Engineer: The target is a GNAT family N-acetyltransferase from Clostridium: MLLVNYFKSFFDNNYFCGYVGVLDNKIVAISVGMKKPWINGIEYYIDEFCVDYDMQGKGIGSSFIKGIEEDISKQGMNGMILNTEKDFPSYNFYIKNGFKGIDNLVVLGK

The starting binder is a nanobody, numbered sequentially along its chain: DVQLQESGGGLVQAGGSLRLSCAASGSGLEIAMWGWWRQAPGKEREFVARILMGSTIRLADSVKGRFTISIDSAENTLALQMNRLKPEDTAVYYCFALSLGFYWGQGTQVTVSS

Co-folded model of the target and the binder:
């Protein structure tokens, strides 16, 4: 059974939090991100998401996403968000796991 | 429970090199994330480099091309090779590791004179 554990940085700036997935006393997945304030709450922004190469294709990624989703409200967060490119291999993984494009938003840089 | 010990800090002239090491002990679990932060006097702690799951490397933009991060799995150590050092690299450098908990060392001072 995949255990999903929250972590946060002990540094004062708190820019850095996330989750580790543990299976059979081995760390098999990690998500690194931050709490991102938004209009109606705080979201878990996923910066990086990795599953152990030897464990890929075994549903670990999907179980990890579900475990994170079940924990975020305990940590004061009310959603999950990320940026990715449609041609990255991970795009389809996120769509399969319930993420949806936000078509009314654009990223504008200066 | 992981314990981290940094070494390799010191005083170096601008343009020089230093190699920091961070030895991990005490844990039976593999480290999922290793990395370095640094803190200059009067400034906030700044990300320098990290390795996720033993292979995925990220470096801060300010050190790309100059610093290299690596793991020696046999000796359970993390290294930071710092080349072409600049006075603005002066800081206390902290090793950190993530296993089941978040751990870091005491820090090692790097001073780059102009």
């Amino acid at each position: 059974m995949l255990l999903v554990n929250y972590f946060k940085s002990f540094f004062d700036n708190n820019y850095f939090c996330g989750y580790v997935g543990v299976l059979d006393n081995k760390i098999v997945a990690i998500s690194v991100g931050m709490k991102k304030p938004w209009i109606n709450g705080i979201e878990y922004y996923i910066d990086e998401f990795c599953v152990d190469y030897d464990m890929q294709g075994k549903g670990i990624g999907s179980s990890f996403i579900k475990g994170i989703e079940e924990d975020i409200s305990k940590q004061g967060m009310n959603g999950m968000i990320l940026n990715t490119e449609k041609d990255f291999p991970s795009y389809n993984f996120y769509i399969k796991n319930g993420f949806k494009g936000i078509d009314n938003l654009v990223v504008l840089g200066k | 429970d992981v314990q981290l010990q940094e070494s390799g800090g010191g005083l170096v002239q601008a343009g020089g090199s230093l190699r920091l090491s961070c030895a991990a002990s005490g844990s039976g679990l593999e480290i999922a994330m290793w990395g370095w932060w640094r803190q200059a006097p009067g400034k906030e702690r700044e990300f320098v480099a990290r390795i996720l799951m033993g292979s995925t490397i990220r470096l801060a933009d300010s050190v790309k091309g100059r610093f290299t991060i690596s793991i020696d799995s046999a000796e359970n150590t993390l290294a930071l090779q710092m080349n072409r050092l600049k006075p603005e690299d002066t800081a206390v450098y902290y090793c950190f590791a993530l296993s089941l908990g978040f751990y870091w060392g005491q820090g090692t001072q790097v001073t780059v004179s102009s």

Analyst: All structures and binding outcomes here are computational estimates, and none has been measured.

Engineer: In the first trial, does L29F+M53V+S99E make the binder hold the target more tightly?

Analyst: No, predicted binding is far weaker. Originally, L29 in CDR1 meets target N25, M53 in CDR2 lies against target V28, I30 and D52, and S99 in CDR3 grazes target V20 and I27. The variant cannot be placed reliably, so its contacts offer no explanation.

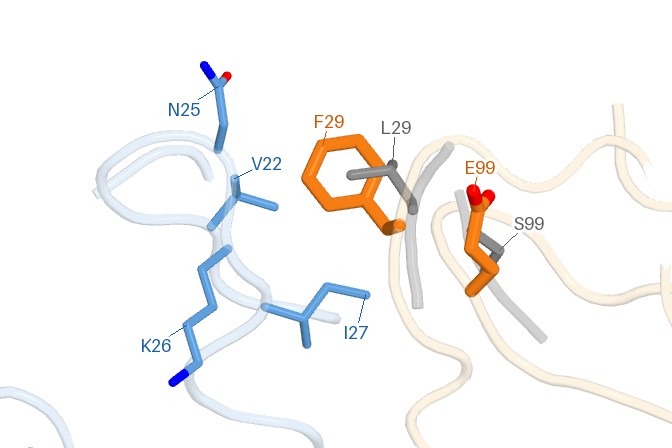
L29F and S99E near target V22, N25, K26 and I27, with old side chains gray, new ones orange and target residues blue. In every panel, a dashed line is a polar contact in that particular model; some don't hold up in repeat predictions, and the text doesn't count them.

Engineer: Would M53N+F96M be preferred over the starting design?

Analyst: No, the start is predicted to bind better, and again the variant's position is uncertain. F96 in CDR3 has no lasting target contact to lose. Polar asparagine may suit target V28 and I30 less than methionine does, but that is an inference.

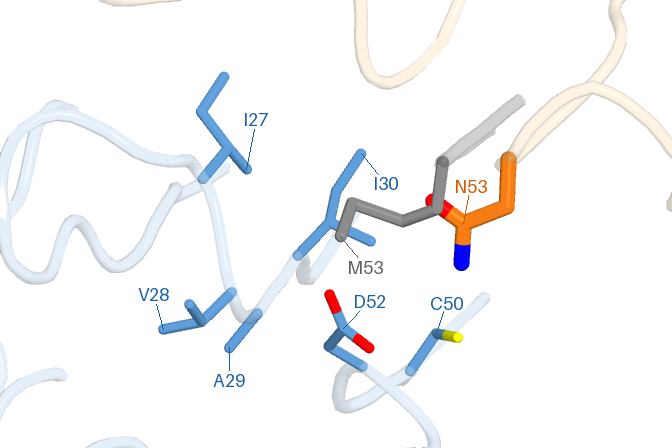
M53N beside target I27 to I30, C50 and D52.

Engineer: Is E30D+F102I deleterious to binding?

Analyst: No, it is predicted to help, and both changes enter the baseline. In CDR1, E30 only brushes target I27, whereas the shorter D30 rests against K26 and I27 and hydrogen-bonds to the I27 backbone. That may outweigh a loss in CDR3, where F102 covers target K8, S9 and F10 but I102 just reaches S9.

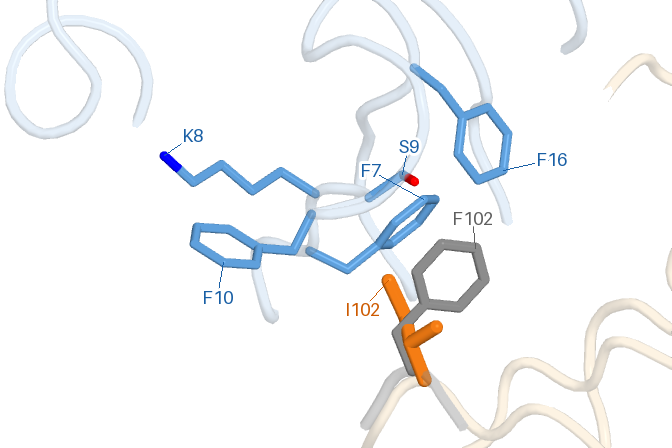
F102I beside target F7 to F10 and F16.

Engineer: Does L98V+L100I bind more tightly than this baseline?

Analyst: No, predicted binding is essentially unchanged, so the baseline stays. In CDR3, L98 skims target V20, while V98 sits against F7 and I30. Position 100 touches the target lightly either way. Binder D30 and M53 lose some packing, perhaps cancelling the gain.

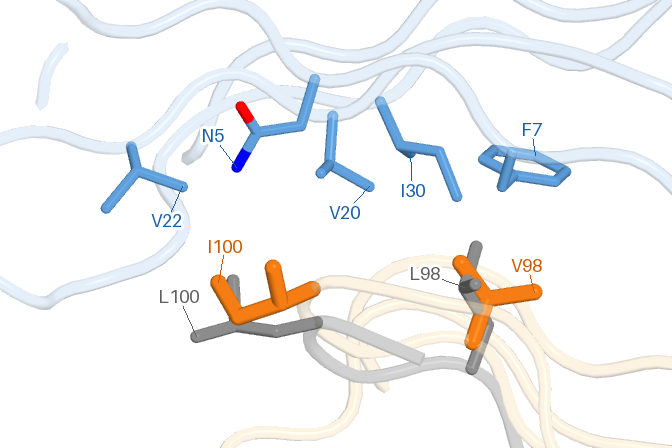
L98V and L100I among target N5, F7, V20, V22 and I30.

Engineer: Would M33R+T56S+I102L be preferred?

Analyst: No, the baseline is predicted to bind better. In CDR1, M33 lies on target F16 and I30, and arginine trades that for a salt bridge to target E48. In CDR2, S56 loses threonine's contact with target C50, and L102 loses the light touch on S9. The new charge pair apparently cannot repay the lost packing.

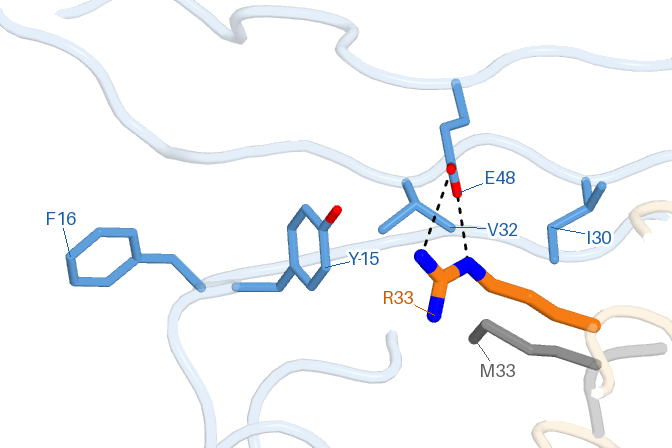
M33R near target Y15, F16, I30, V32 and E48.

Engineer: Does M53F+L98I harm binding?

Analyst: No, the prediction improves, and both changes carry forward. F53 keeps methionine's contacts with target I27 to I30, C50 and D52, and adds V51. I98 replaces a glancing contact with target V20 by packing on F7 and I30. A broad ring and a branched side chain plausibly suit these largely hydrophobic strands, though their separate shares are unknown.

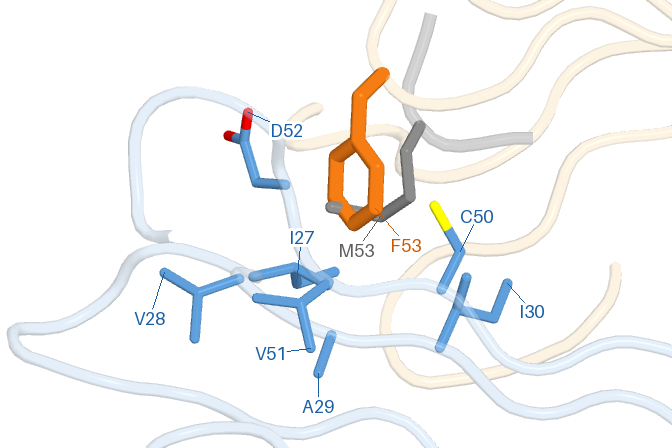
M53F against target I27 to I30 and C50 to D52.

Engineer: Does L52I+T56N+L100Y tighten binding?

Analyst: Yes, it is predicted to bind more tightly and becomes the baseline. In CDR2, I52 keeps leucine's contact with target C50 and adds E48, while N56 brushes C50 where threonine had lost touch. Y100 settles on target V22 and I27, which leucine only skims, and binder I98 gains target F16. Firmer packing may explain the improvement, but no single change can be credited.

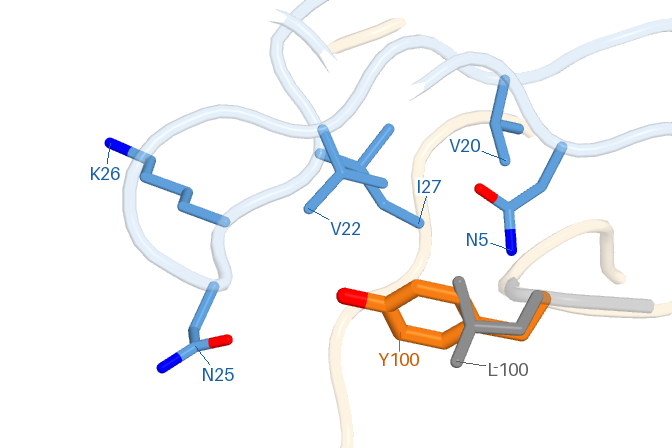
L100Y near target N5, V20, V22 and N25 to I27.

Engineer: Would F53K+R58N+I98Y be the better choice?

Analyst: No, the baseline is predicted to bind far better, and the variant has no dependable binding arrangement. It gives up the F53 ring, the salt bridges from R58 in CDR2 to target D47 and E48, and the isoleucine against target F7, F16 and I30. Any of these losses could matter.

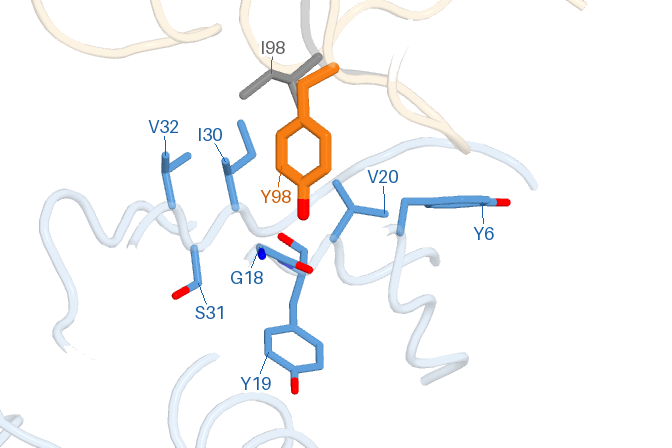
I98Y near target Y6, G18 to V20 and I30 to V32.

Engineer: Is I98M+S99F deleterious?

Analyst: Yes, predicted binding falls. M98 meets target G18 and V32 in place of F7, F16 and I30. F99 adds bulk yet only grazes target I27, as serine already does. Binder A32 and F53 also lose target I30, suggesting that the fit shifts beyond CDR3.

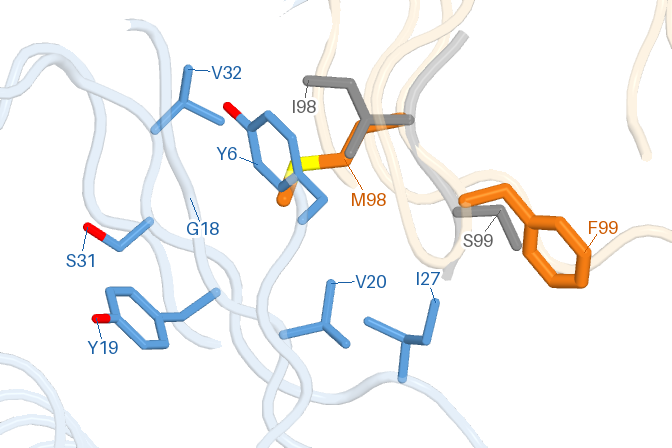
I98M and S99F near target Y6, G18 to V20, I27, S31 and V32.

Engineer: Does D30H+Y100N+I102A bind more tightly?

Analyst: No, binding is expected to weaken. H30 preserves aspartate's hydrogen bond to the target I27 backbone. N100, however, loses target V22 and scarcely reaches I27. A102 makes only light contacts, where the baseline's I102 now rests on target F7, S9 and F16. The reduced hydrophobic cover is the likelier cause.

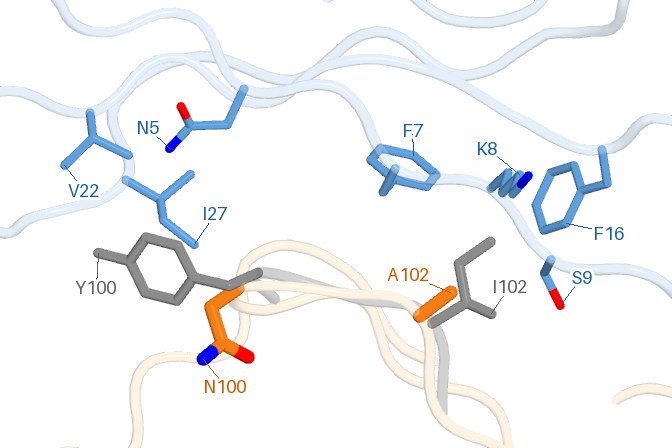
Y100N and I102A near target N5, F7 to S9, F16, V22 and I27.

Engineer: Would I98E+Y100F be preferred?

Analyst: No, the prediction favors the baseline by a wide margin. F100 retains tyrosine's contacts with target V22 and I27, adding V4 and V20. E98 hydrogen-bonds to target Y6, but leaves F7 and F16 and lies among V20, I30 and V32. Keeping a charge away from water there probably costs more than the bond returns.

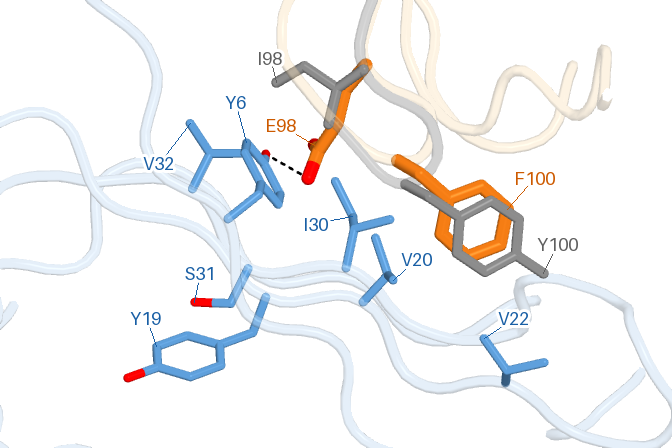
I98E and Y100F near target Y6, Y19, V20, V22 and I30 to V32.

Engineer: Does I52S+F53L hurt binding?

Analyst: Yes, it is predicted to. S52 swaps packing on target E48 and C50 for a hydrogen bond to E48. L53 keeps target I30, C50 and V51 but loses I27 to A29 and D52. Binder R58 loses its bridge to target E48, although R50 gains one to D47. The smaller pair seems to leave this surface poorly covered.

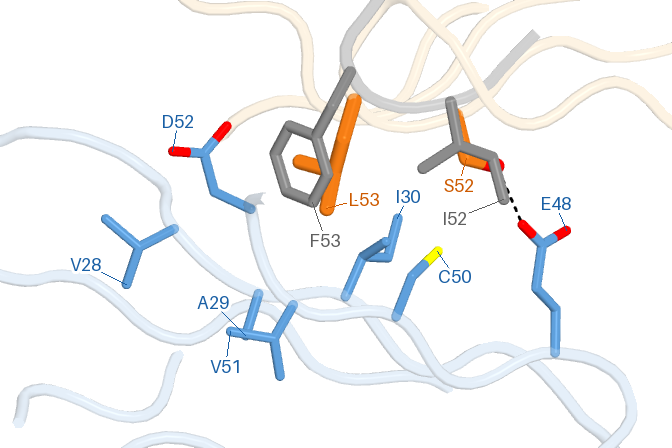
I52S and F53L beside target V28 to I30, E48 and C50 to D52.

Engineer: Does D30S+F53L+I102L give tighter binding?

Analyst: No, predicted binding is far weaker. S30 still touches target I27 but lacks the backbone hydrogen bond. L53 misses target I27 and A29, L102 misses F7, and binder R58 loses its bridge to D47. Several modest losses may be adding up.

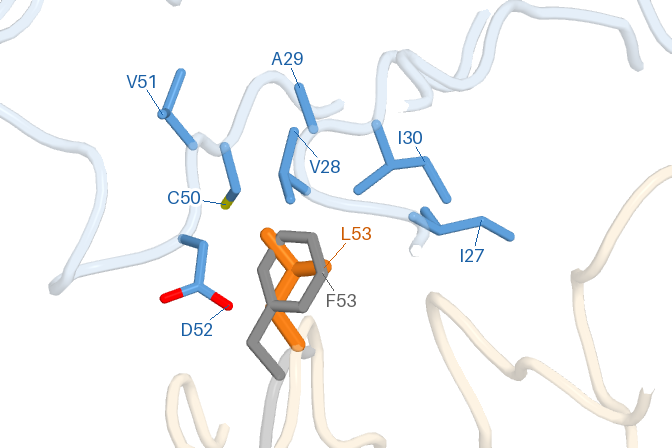
F53L beside target I27 to I30 and C50 to D52.

Engineer: Would R50G+I52E be preferred to the baseline?

Analyst: No, the baseline is expected to bind better. Glycine removes the salt bridge from R50 in CDR2 to target E48. E52 still meets target C50, but brings a negative charge close to E48, and binder R58 loses target D47. This acidic patch likely favors positive partners.

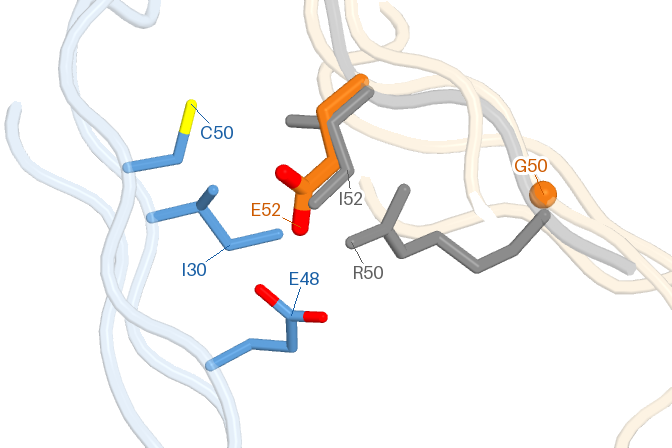
R50G and I52E near target I30, E48 and C50.

Engineer: Is I52L+F53M+I102L deleterious?

Analyst: Yes, strongly so in the prediction. L52 keeps target E48 and C50 and adds I30. M53 loses target I27, A29 and V51, and L102 loses F7. All three stay hydrophobic, so shape may matter, though the contacts hardly explain so large a drop.

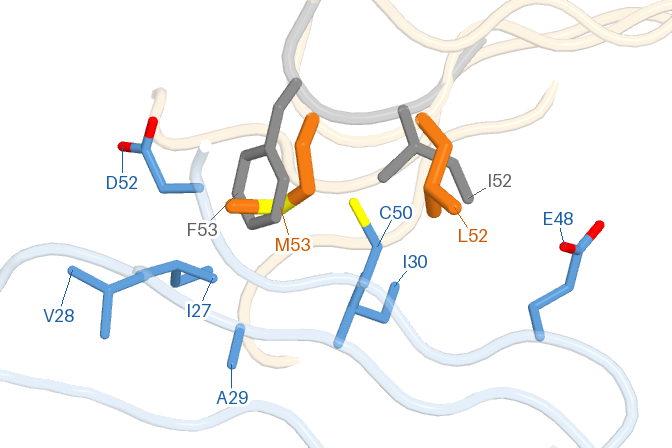
I52L and F53M near target I27 to I30, E48, C50 and D52.

Engineer: Does R58H+Y100V bind more tightly?

Analyst: No, modelled binding is weaker. Histidine, shorter and mostly uncharged, only brushes target E48, where arginine bridges to both D47 and E48. V100 loses target V22 and just grazes I27. Binder R50 picks up D47, apparently without making up the difference.

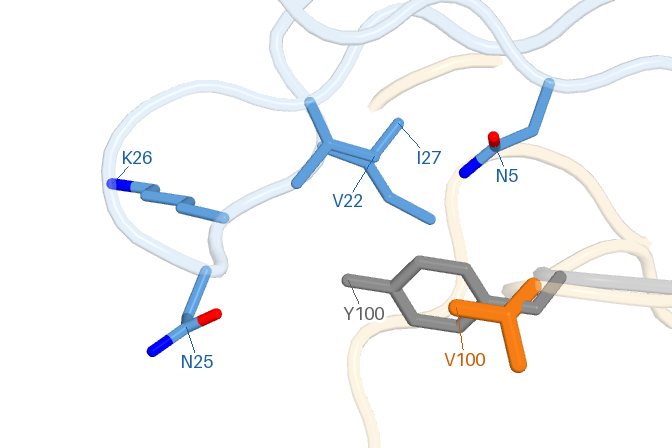
Y100V near target N5, V22 and N25 to I27.

Engineer: Which design is best overall?

Analyst: The one from trial 7, carrying E30D+L52I+M53F+T56N+L98I+L100Y+F102I. It is predicted to bind far better than the start, with moderate confidence in its interface.

Its sequence is: DVQLQESGGGLVQAGGSLRLSCAASGSGLDIAMWGWWRQAPGKEREFVARIIFGSNIRLADSVKGRFTISIDSAENTLALQMNRLKPEDTAVYYCFAISYGIYWGQGTQVTVSS

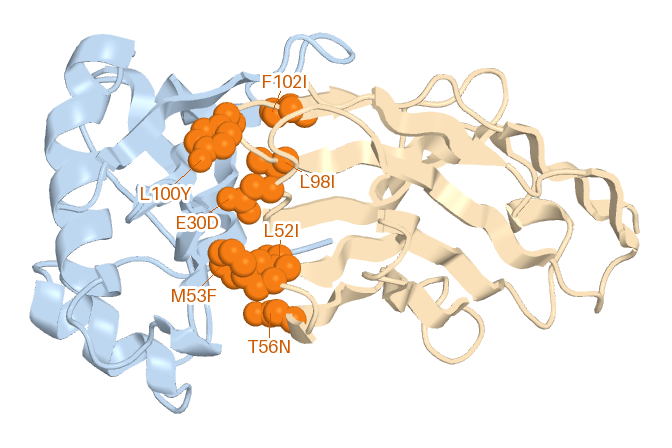
The whole final complex, with the target pale blue, the binder pale orange and side chains that differ from the start as orange spheres.

Engineer: What does this target want from a binder?

Analyst: The predictions favor well-fitted hydrophobic side chains across its strands. That means phenylalanine at binder position 53, spanning target I27 to I30 and C50 to D52, with isoleucine at 52 against E48 and C50. In CDR3, they favor isoleucines at 98 and 102 around target F7 and F16, and tyrosine at 100 on V22 and I27. Binder A32 and M33 cover target I30, while framework R45 and W104 meet target F11.

The favored polar anchors are binder D30, bonded to the target I27 backbone, and R50 and R58, facing target D47 and E48. The predictions argue against charges on the hydrophobic surface, an acid beside target E48, replacing those arginines, and smaller side chains at binder positions 53 and 100. Every trial combines changes, so these preferences are inferred from combinations.